User: I have two sequences. The target is a helix-turn-helix domain-containing protein from Pedobacter, perhaps just one domain of it, and the binder is a nanobody.
Target: MEISEIVTKADIKQLKEDIFEELRRNRFFGAKAPSKKEWLKSYEVCGLLSISKGTLSSYRRRGIVRYSKIGGLMYYKYEDIEALLLKK
Starting binder: QVQLQESGGGLVQAGGSLRLSCAASGSSFPLVVMGWYRQAPGKQRELLASITINLYTTYADSVKDRFTISRDNAKNTVYLQINSLKPEDTAVYYCNSEELAIGDRANYYWGQGTQVTVSS

The predicted pose of the binder on its target:
């Protein structure tokens, strides 16, 4: 008898919710005093969203995420990323 | 589980206007892009317009002067104003949405479509 692992849409939805809850518990989104960090680098955004650099690049190109380009480097306002994650 | 409900279609005379609406419900994460497509009988479904959560818009060249997309993020609703309608605009109009990808898995959803019929 073979057993196959099936990842359902519900499992993916639960993972998304777990990531969101973990971000809420972190000091970036917690109930404690607001973070002093105003700007994020691309690797920090990729970590927060659990996405690849390619996905982030697509989001920049498509106007999904706001950014500033300074000296060939991409910077993202913390509050813009936070607002994107905290959908009402 | 995202459900998209289109409305606002119908029969209209050439030169007229319609406003299509598409309300989304059941999303767990932000709908980062919403858009409108259409499919006429015997033709492929074509993208007409899209709008991001930051209100950045894109239009197909064929409709850019007559169609206007907008969205209300608080209501998760996208609109398409279609003006100066022509018989060749007759089609089923579909709403589409893209949910924010967490873990590199984007979810895409389609509505059931609303018929627009333009008579002379």
């Amino acid at each position: 008898m073979e057993i196959s692992e099936i990842v359902t849409k519900a499992d993916i939805k639960q993972l998304k919710e777990d990531i969101f809850e973990e971000l809420r518990r972190n000091r970036f989104f917690g109930a404690k005093a607001p973070s002093k960090k105003e700007w994020l680098k691309s690797y920090e955004v990729c970590g927060l969203l659990s996405i690849s650099k390619g996905t982030l690049s697509s989001y920049r190109r498509r106007g999904i995420v706001r950014y500033s380009k300074i000296g060939g480097l991409m910077y993202y306002k913390y509050e813009d990323i936070e607002a994107l994650l905290l959908k009402k | 589980q995202v459900q998209l409900q289109e409305s606002g279609g119908g029969l209209v005379q050439a030169g007229g206007s319609l406003r299509l609406s598409c309300a989304a419900s059941g999303s767990s994460f932000p709908l980062v892009v919403m858009g409108w497509y259409r499919q006429a009988p015997g033709k492929q479904r074509e993208l007409l317009a899209s709008i991001t959560i930051n209100l950045y818009t894109t239009y197909a060249d064929s409709v850019k002067d007559r169609f206007t997309i907008s969205r209300d993020n608080a209501k998760n609703t996208v609109y398409l104003q279609i003006n100066s309608l022509k018989p060749e605009d007759t089609a089923v109009y579909y709403c589409n949405s893209e949910e924010l990808a967490i873990g590199d898995r984007a979810n895409y959803y389609w509505g059931q479509g609303t018929q627009v019929t333009v008579s002379s």
Where does the binder sit?

Expert: Everything here about structure and binding is computed, not measured. Residues are numbered sequentially along each chain. The nanobody's three binding loops, CDR1 to CDR3, are modelled on a surface that mixes greasy patches with basic residues. In CDR1, V32 and V33 pack on target I64, while S27 and P30 meet target K87. In CDR2, T52 and N54 hydrogen-bond to the target's backbone around G63 and I64, and I53 packs on L84. In CDR3, E98 forms a salt bridge with target R62, L100 packs on Y59 and L84, A101's backbone bonds to Y59, I102 and G103 meet L49 and S50, and D104 bonds to S52 and T55.

User: Take P30E together with E98Q, in CDR1 and CDR3. Does this double mutant reduce how well the binder holds onto the target?

Expert: Yes, the predicted hold is much weaker than the starting design's, which stays the current lead. P30 packs on target K87, and E98 pairs with target R62. The mutant has no reliable modelled placement, so its new contacts are unknown. Glutamine is uncharged and cannot keep the salt bridge, which may contribute, but the two changes are not separated.

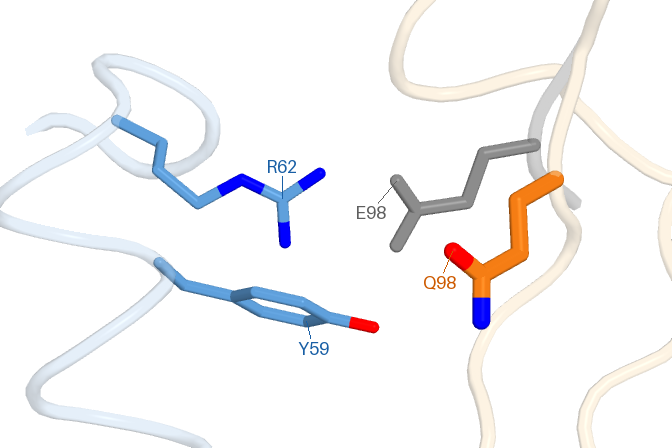
Close-up of E98Q laid onto the earlier design's pose, old side chain gray, new one orange, target Y59 and R62 blue. Here and below, any dashes link polar atoms that lie close in one sampled model; the text counts only contacts that most of the models share.

User: Next, T52S in CDR2 with A101R in CDR3. What is the binding consequence?

Expert: Decline, by prediction, and the current lead stays. T52 packs on target G63 and bonds to its backbone, while A101 uses its own backbone to bond to target Y59. No dependable pose emerges for the mutant. Arginine is far bulkier than alanine and may crowd this spot, but the pair can't be untangled.

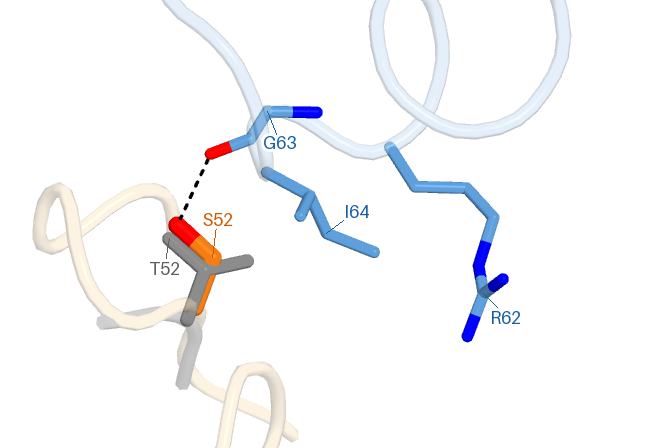
Close-up of T52S, with target R62, G63 and I64.

User: How would binding shift if the binder took on S27D in CDR1 and G103F in CDR3?

Expert: It would probably strengthen, so both changes are carried forward in the new current lead. S27 gives up its hydrogen bond to target K87, and D27 only grazes K9 and A10. F103 keeps the backbone-to-backbone bond with target S50, loses the one with L49, and packs on S50. Nearby, binder F29 now packs on target K9, I12 and K13, while P30 leaves K87. Phenylalanine offers a large surface where glycine has no side chain, a plausible source of the gain, though S27D's share is unknown.

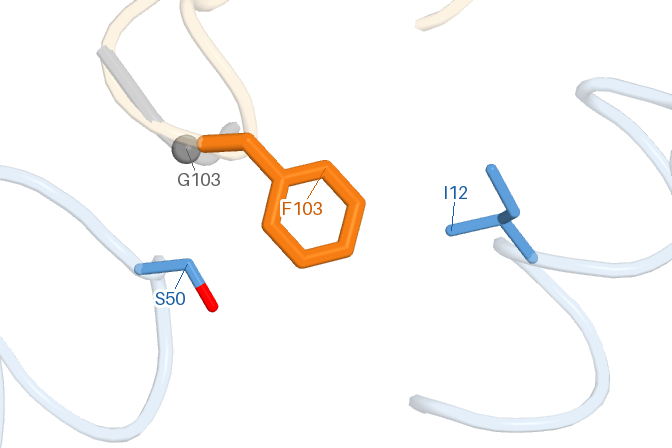
Close-up of G103F, the old binder laid onto the new pose, with target I12 and S50.

User: D104 is in CDR3 too. Is complex formation favoured or disfavoured by D104L?

Expert: Strongly disfavoured, according to the prediction, so the current lead is kept. D104 bonds to the side chains of target S52 and T55 and to the backbone of S52, and it packs on I51 and S52. The model finds no convincing arrangement with L104. Leucine's side chain cannot hydrogen-bond, so losing that polar network is the likely cost.

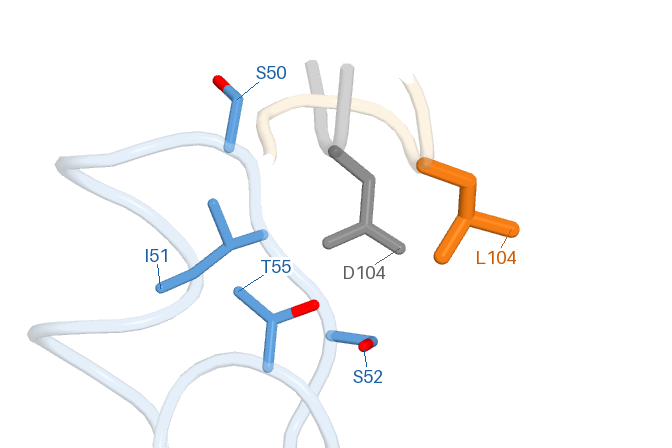
Close-up of D104L laid onto the earlier design's pose, with target S50, I51, S52 and T55.

User: Now L100M, in the middle of CDR3. Positive, negative or null for affinity?

Expert: Negative, most likely, and the current lead stands. L100 packs on target Y59 and L84. M100 makes only glancing contact with those two and with K16, L49 and L85. Elsewhere, binder N54 loses its bond to target R66, and E99 its salt bridge with K9. Methionine is also nonpolar, so greasiness alone doesn't seem to be enough here; leucine's branched shape may suit the site better.

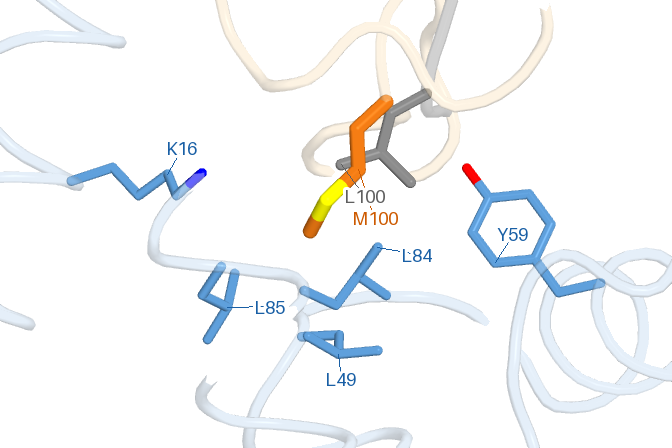
Close-up of L100M, with target K16, L49, Y59, L84 and L85.

User: Would you expect P30L plus V32G, both in CDR1, to destabilise the complex?

Expert: Yes, it is likely destabilised by a wide margin, and the current lead is unchanged. P30 packs on target L85 and V32 on target I64. Neither replacement gets a trustworthy position. Glycine has no side chain to cover I64, which could explain some of the loss, but this mutant can't say how P30L behaves.

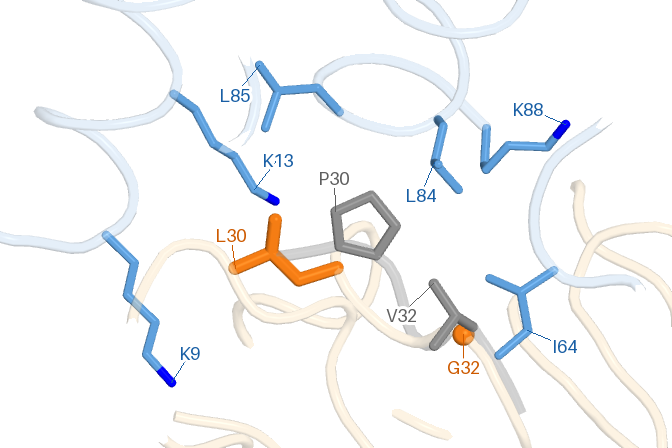
Close-up of P30L and V32G laid onto the earlier design's pose, with target K9, K13, I64, L84, L85 and K88.

User: N54 in CDR2 lies near target R66, a basic residue. Does N54D reduce the binder's hold?

Expert: Yes, the hold is predicted to drop sharply, so the current lead remains. N54 bonds to the backbone of target I64 and to R66, and also packs on R66. The modelling can't place D54 with confidence. A negative charge near R66 might look helpful, yet the prediction goes the other way; aspartate lacks asparagine's neutral amide, which may matter for this pair of bonds.

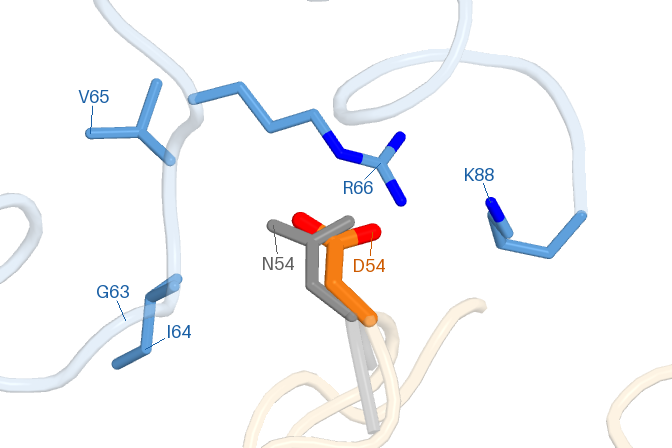
Close-up of N54D laid onto the earlier design's pose, with target G63, I64, V65, R66 and K88.

User: Back to position 100 with L100R. A verdict on the consequence?

Expert: Decline, and a steep one by prediction; the current lead holds its place. L100's packing on target Y59 and L84 is what is at stake, and no secure pose is found for R100. Arginine is long and charged, so it probably suits this greasy contact poorly.

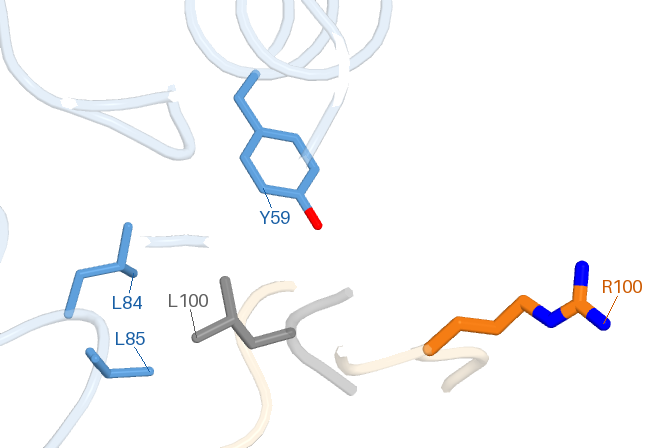
Close-up of L100R laid onto the earlier design's pose, with target Y59, L84 and L85.

User: How would binding shift with V32G alone, leaving P30 as it is?

Expert: It would likely weaken greatly, so the current lead keeps V32. That valine packs on target I64, and the model can't settle where G32 would sit. Removing the side chain probably leaves I64 poorly covered. On its own, then, V32G is predicted to be very costly, so the earlier pairing with P30L is no evidence against the leucine.

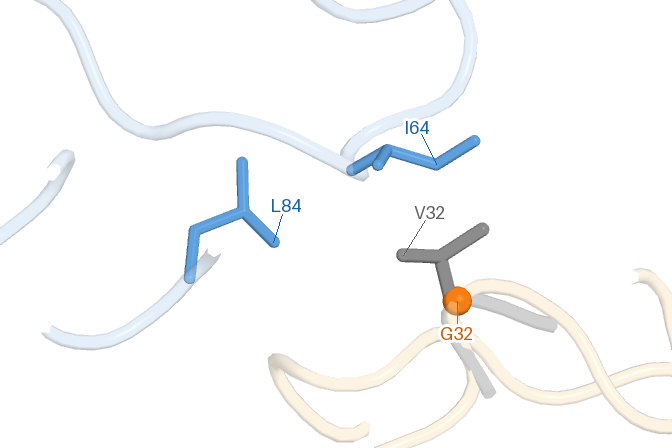
Close-up of V32G laid onto the earlier design's pose, with target I64 and L84.

User: What about N54E, a longer acid than aspartate? Is the complex favoured or disfavoured?

Expert: Disfavoured, again heavily, in the prediction, and the current lead stays put. N54's bonds to target R66 and to the backbone of I64 are at risk, and E54 has no believable modelled position. Both acids fail to match asparagine in the predictions despite their different lengths, so the neutral amide again looks important.

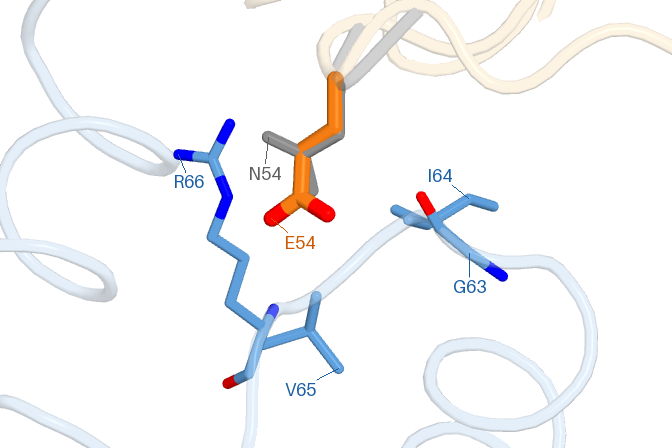
Close-up of N54E laid onto the earlier design's pose, with target G63, I64, V65 and R66.

User: Also in CDR2, how does Y56F rate: positive, negative or null?

Expert: Null, most likely, so the current lead is kept. Y56 packs on target G63, and F56 does the same. The two side chains differ only by a hydroxyl group, which seems to matter little here.

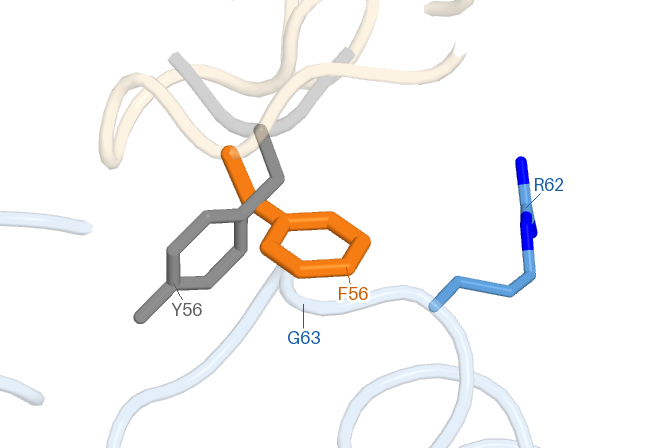
Close-up of Y56F, with target R62 and G63.

User: Would F29N, in CDR1, destabilise the complex?

Expert: No, predicted stability stays about the same, and the current lead keeps F29. F29 packs on target K9, I12 and K13, whereas N29 has no lasting contact with the target. Binder E99 and Y109 also lose their links to K9, while P30 regains packing on K87. The phenylalanine's contacts therefore appear to be worth little, though the tally doesn't show why.

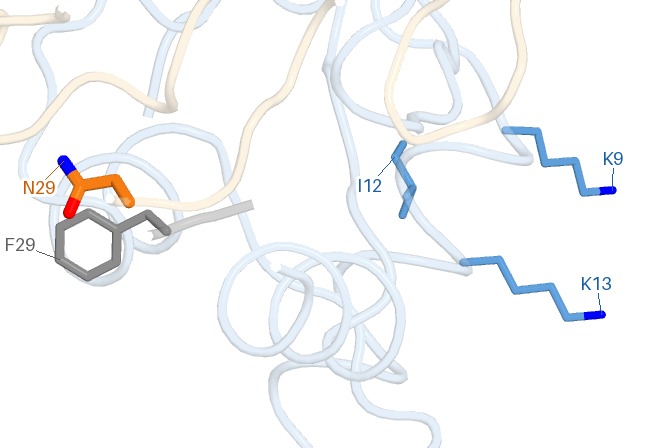
Close-up of F29N, with target K9, I12 and K13.

User: Does A101P, in CDR3, reduce the binder's hold?

Expert: Yes, a large loss is predicted, and the current lead stays. A101's backbone bonds to target Y59, and the mutant yields no confident placement for P101. Proline stiffens the chain and limits backbone hydrogen bonding, which may be the trouble.

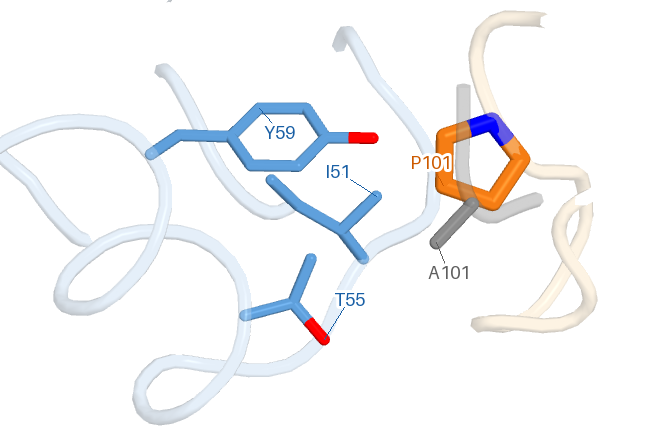
Close-up of A101P, with target I51, T55 and Y59.

User: And Y56L, which removes the aromatic ring? One word, please.

Expert: None: predicted binding is about level with the current lead, which is retained. Y56 packs on target G63, while L56 only skims G63 and R62. With Y56F also neutral, this position seems tolerant, and neither the hydroxyl nor the ring looks essential.

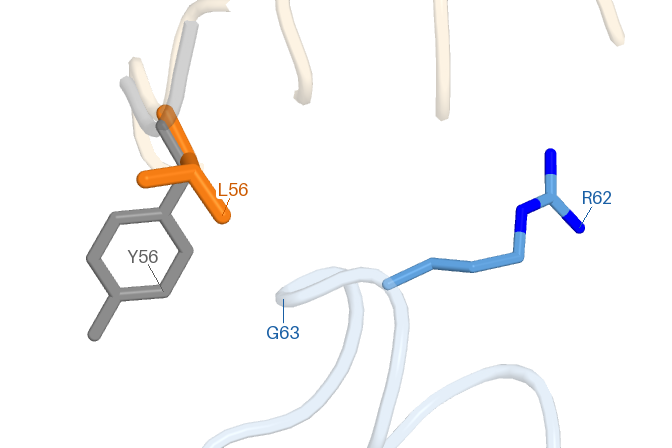
Close-up of Y56L, with target R62 and G63.

User: How would binding shift with L100W, a large aromatic?

Expert: It would probably weaken a great deal, so the current lead keeps leucine. L100 packs on target Y59 and L84, and W100 can't be positioned reliably. Tryptophan is nonpolar enough for the patch but much bulkier, so size may be the problem.

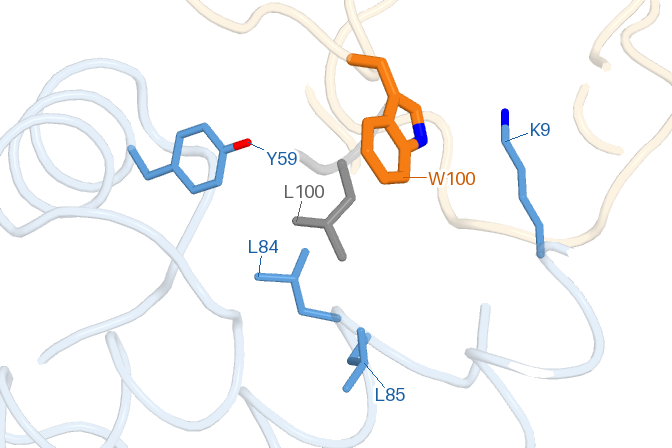
Close-up of L100W laid onto the earlier design's pose, with target K9, Y59, L84 and L85.

User: V32K and V33W together in CDR1: favoured or disfavoured?

Expert: Disfavoured by a large margin, the model suggests, and the current lead is unchanged. Both valines pack on target I64, and neither new residue has a credible pose. Lysine's charge is a poor match for a greasy neighbour, but V33W's part can't be isolated.

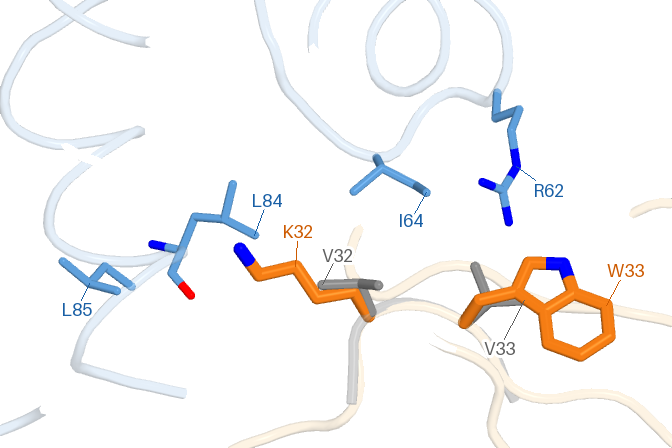
Close-up of V32K and V33W laid onto the earlier design's pose, with target R62, I64, L84 and L85.

User: Position 29 again, now F29R. Positive, negative or null?

Expert: Positive, most likely, so F29R joins S27D and G103F in the new current lead. F29's packing on target K9, I12 and K13 disappears, and R29 just brushes L49. P30 gains packing on K87, while E99 and Y109 lose their links to K9. F29N shows the same changes around it without a predicted gain, so these contacts don't explain the advantage of arginine.

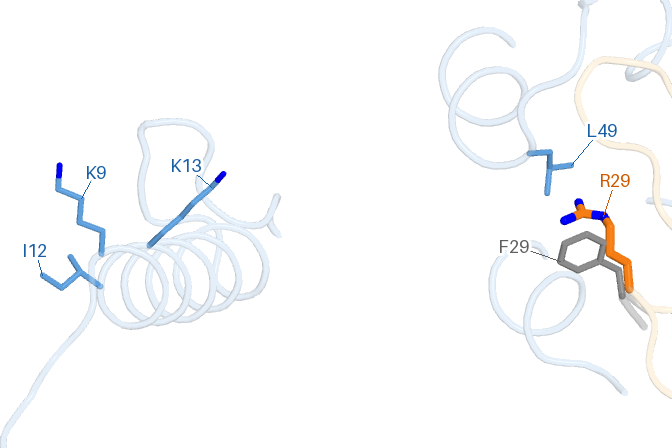
Close-up of F29R, with target K9, I12, K13 and L49.

User: With R29 in place, would A101P still be expected to destabilise the complex?

Expert: Yes, the complex is likely far less stable, and the current lead keeps A101. This time P101 is placed, but it packs on target Y59 in place of the backbone bond. R29 gains a bond to the backbone of L49, while D104 loses its bond to the backbone of S52, Y56 its packing on R62, and N76 its bond to the backbone of K88. Proline's rigidity remains a plausible cause.

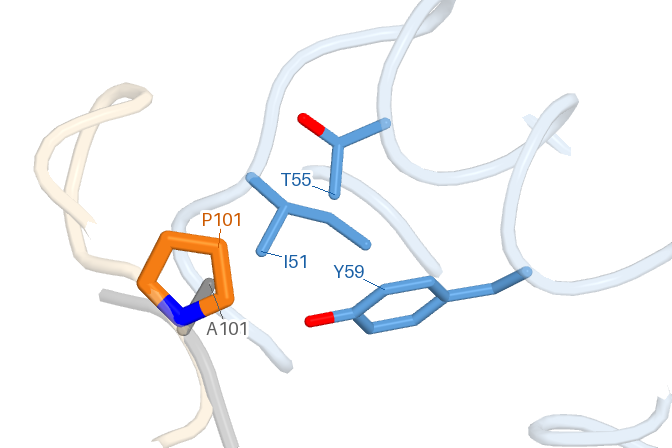
Close-up of A101P in the lead carrying R29, with target I51, T55 and Y59.

User: S28 in CDR1 has no steady contact with the target. Does S28I reduce the hold?

Expert: No, the hold is predicted to become firmer, and S28I enters the lead. I28 packs on target D18, although N76 loses its bond to the backbone of K88. Isoleucine is larger and greasier than serine and may simply cover more surface, but that one contact hardly accounts for the whole gain.

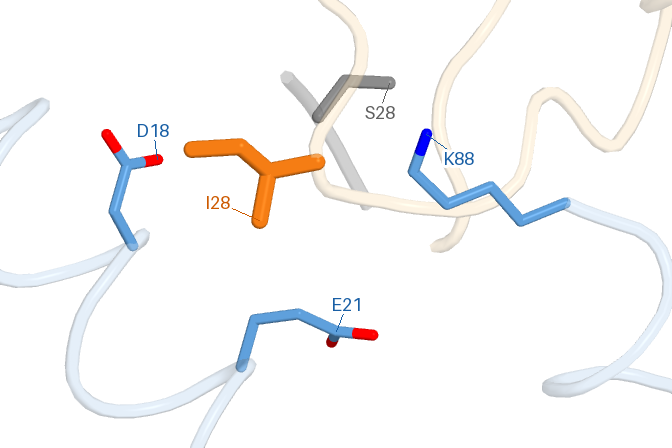
Close-up of S28I, the old binder laid onto the new pose, with target D18, E21 and K88.

User: That is the last mutant. Which design comes out on top?

Expert: The one carrying S27D, S28I, F29R and G103F, predicted to bind far better than the starting design.
Final design: QVQLQESGGGLVQAGGSLRLSCAASGDIRPLVVMGWYRQAPGKQRELLASITINLYTTYADSVKDRFTISRDNAKNTVYLQINSLKPEDTAVYYCNSEELAIFDRANYYWGQGTQVTVSS

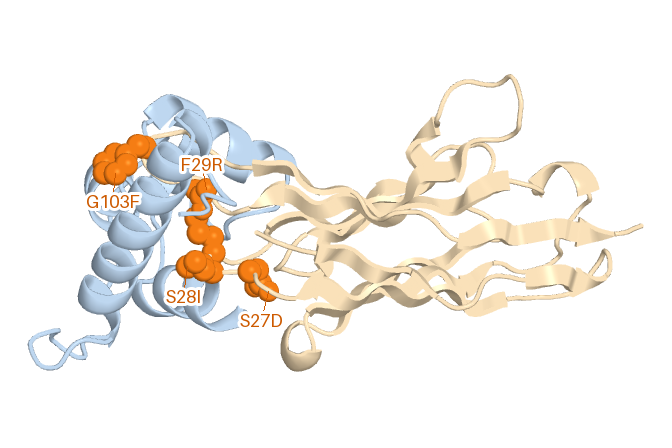
The whole final complex, target pale blue and binder pale orange, with the side chains that differ from the start as orange spheres.

User: So what does this target want from a binder?

Expert: The predictions favor a greasy centre framed by precise polar contacts. At position 100, leucine is preferred against target Y59 and L84; methionine, arginine and tryptophan all do worse, so both charge and excess bulk are best avoided. V32 should keep a nonpolar side chain over I64, since glycine alone is very costly. V33 packs there too, but is tested only alongside V32K.

Around that centre, N54 should stay a neutral amide for I64's backbone and R66, as neither acid substitutes for it. D104 should stay polar for S52 and T55. A101 should keep a flexible backbone for Y59, so proline is a poor choice. E98 faces R62 and T52 faces G63, which argues for keeping both, though their changes are tested only in pairs.

The edge of CDR1 has room for improvement. Arginine at 29 is favored over phenylalanine or asparagine, and in the final model it forms a salt bridge with target E17, a sensible match of charges. Isoleucine at 28 adds nonpolar surface near D18. Phenylalanine at 103 packs on F20 and S50, but its benefit is not separated from that of S27D. Position 56 accepts tyrosine, phenylalanine or leucine about equally, so it is a poor place to look for gains.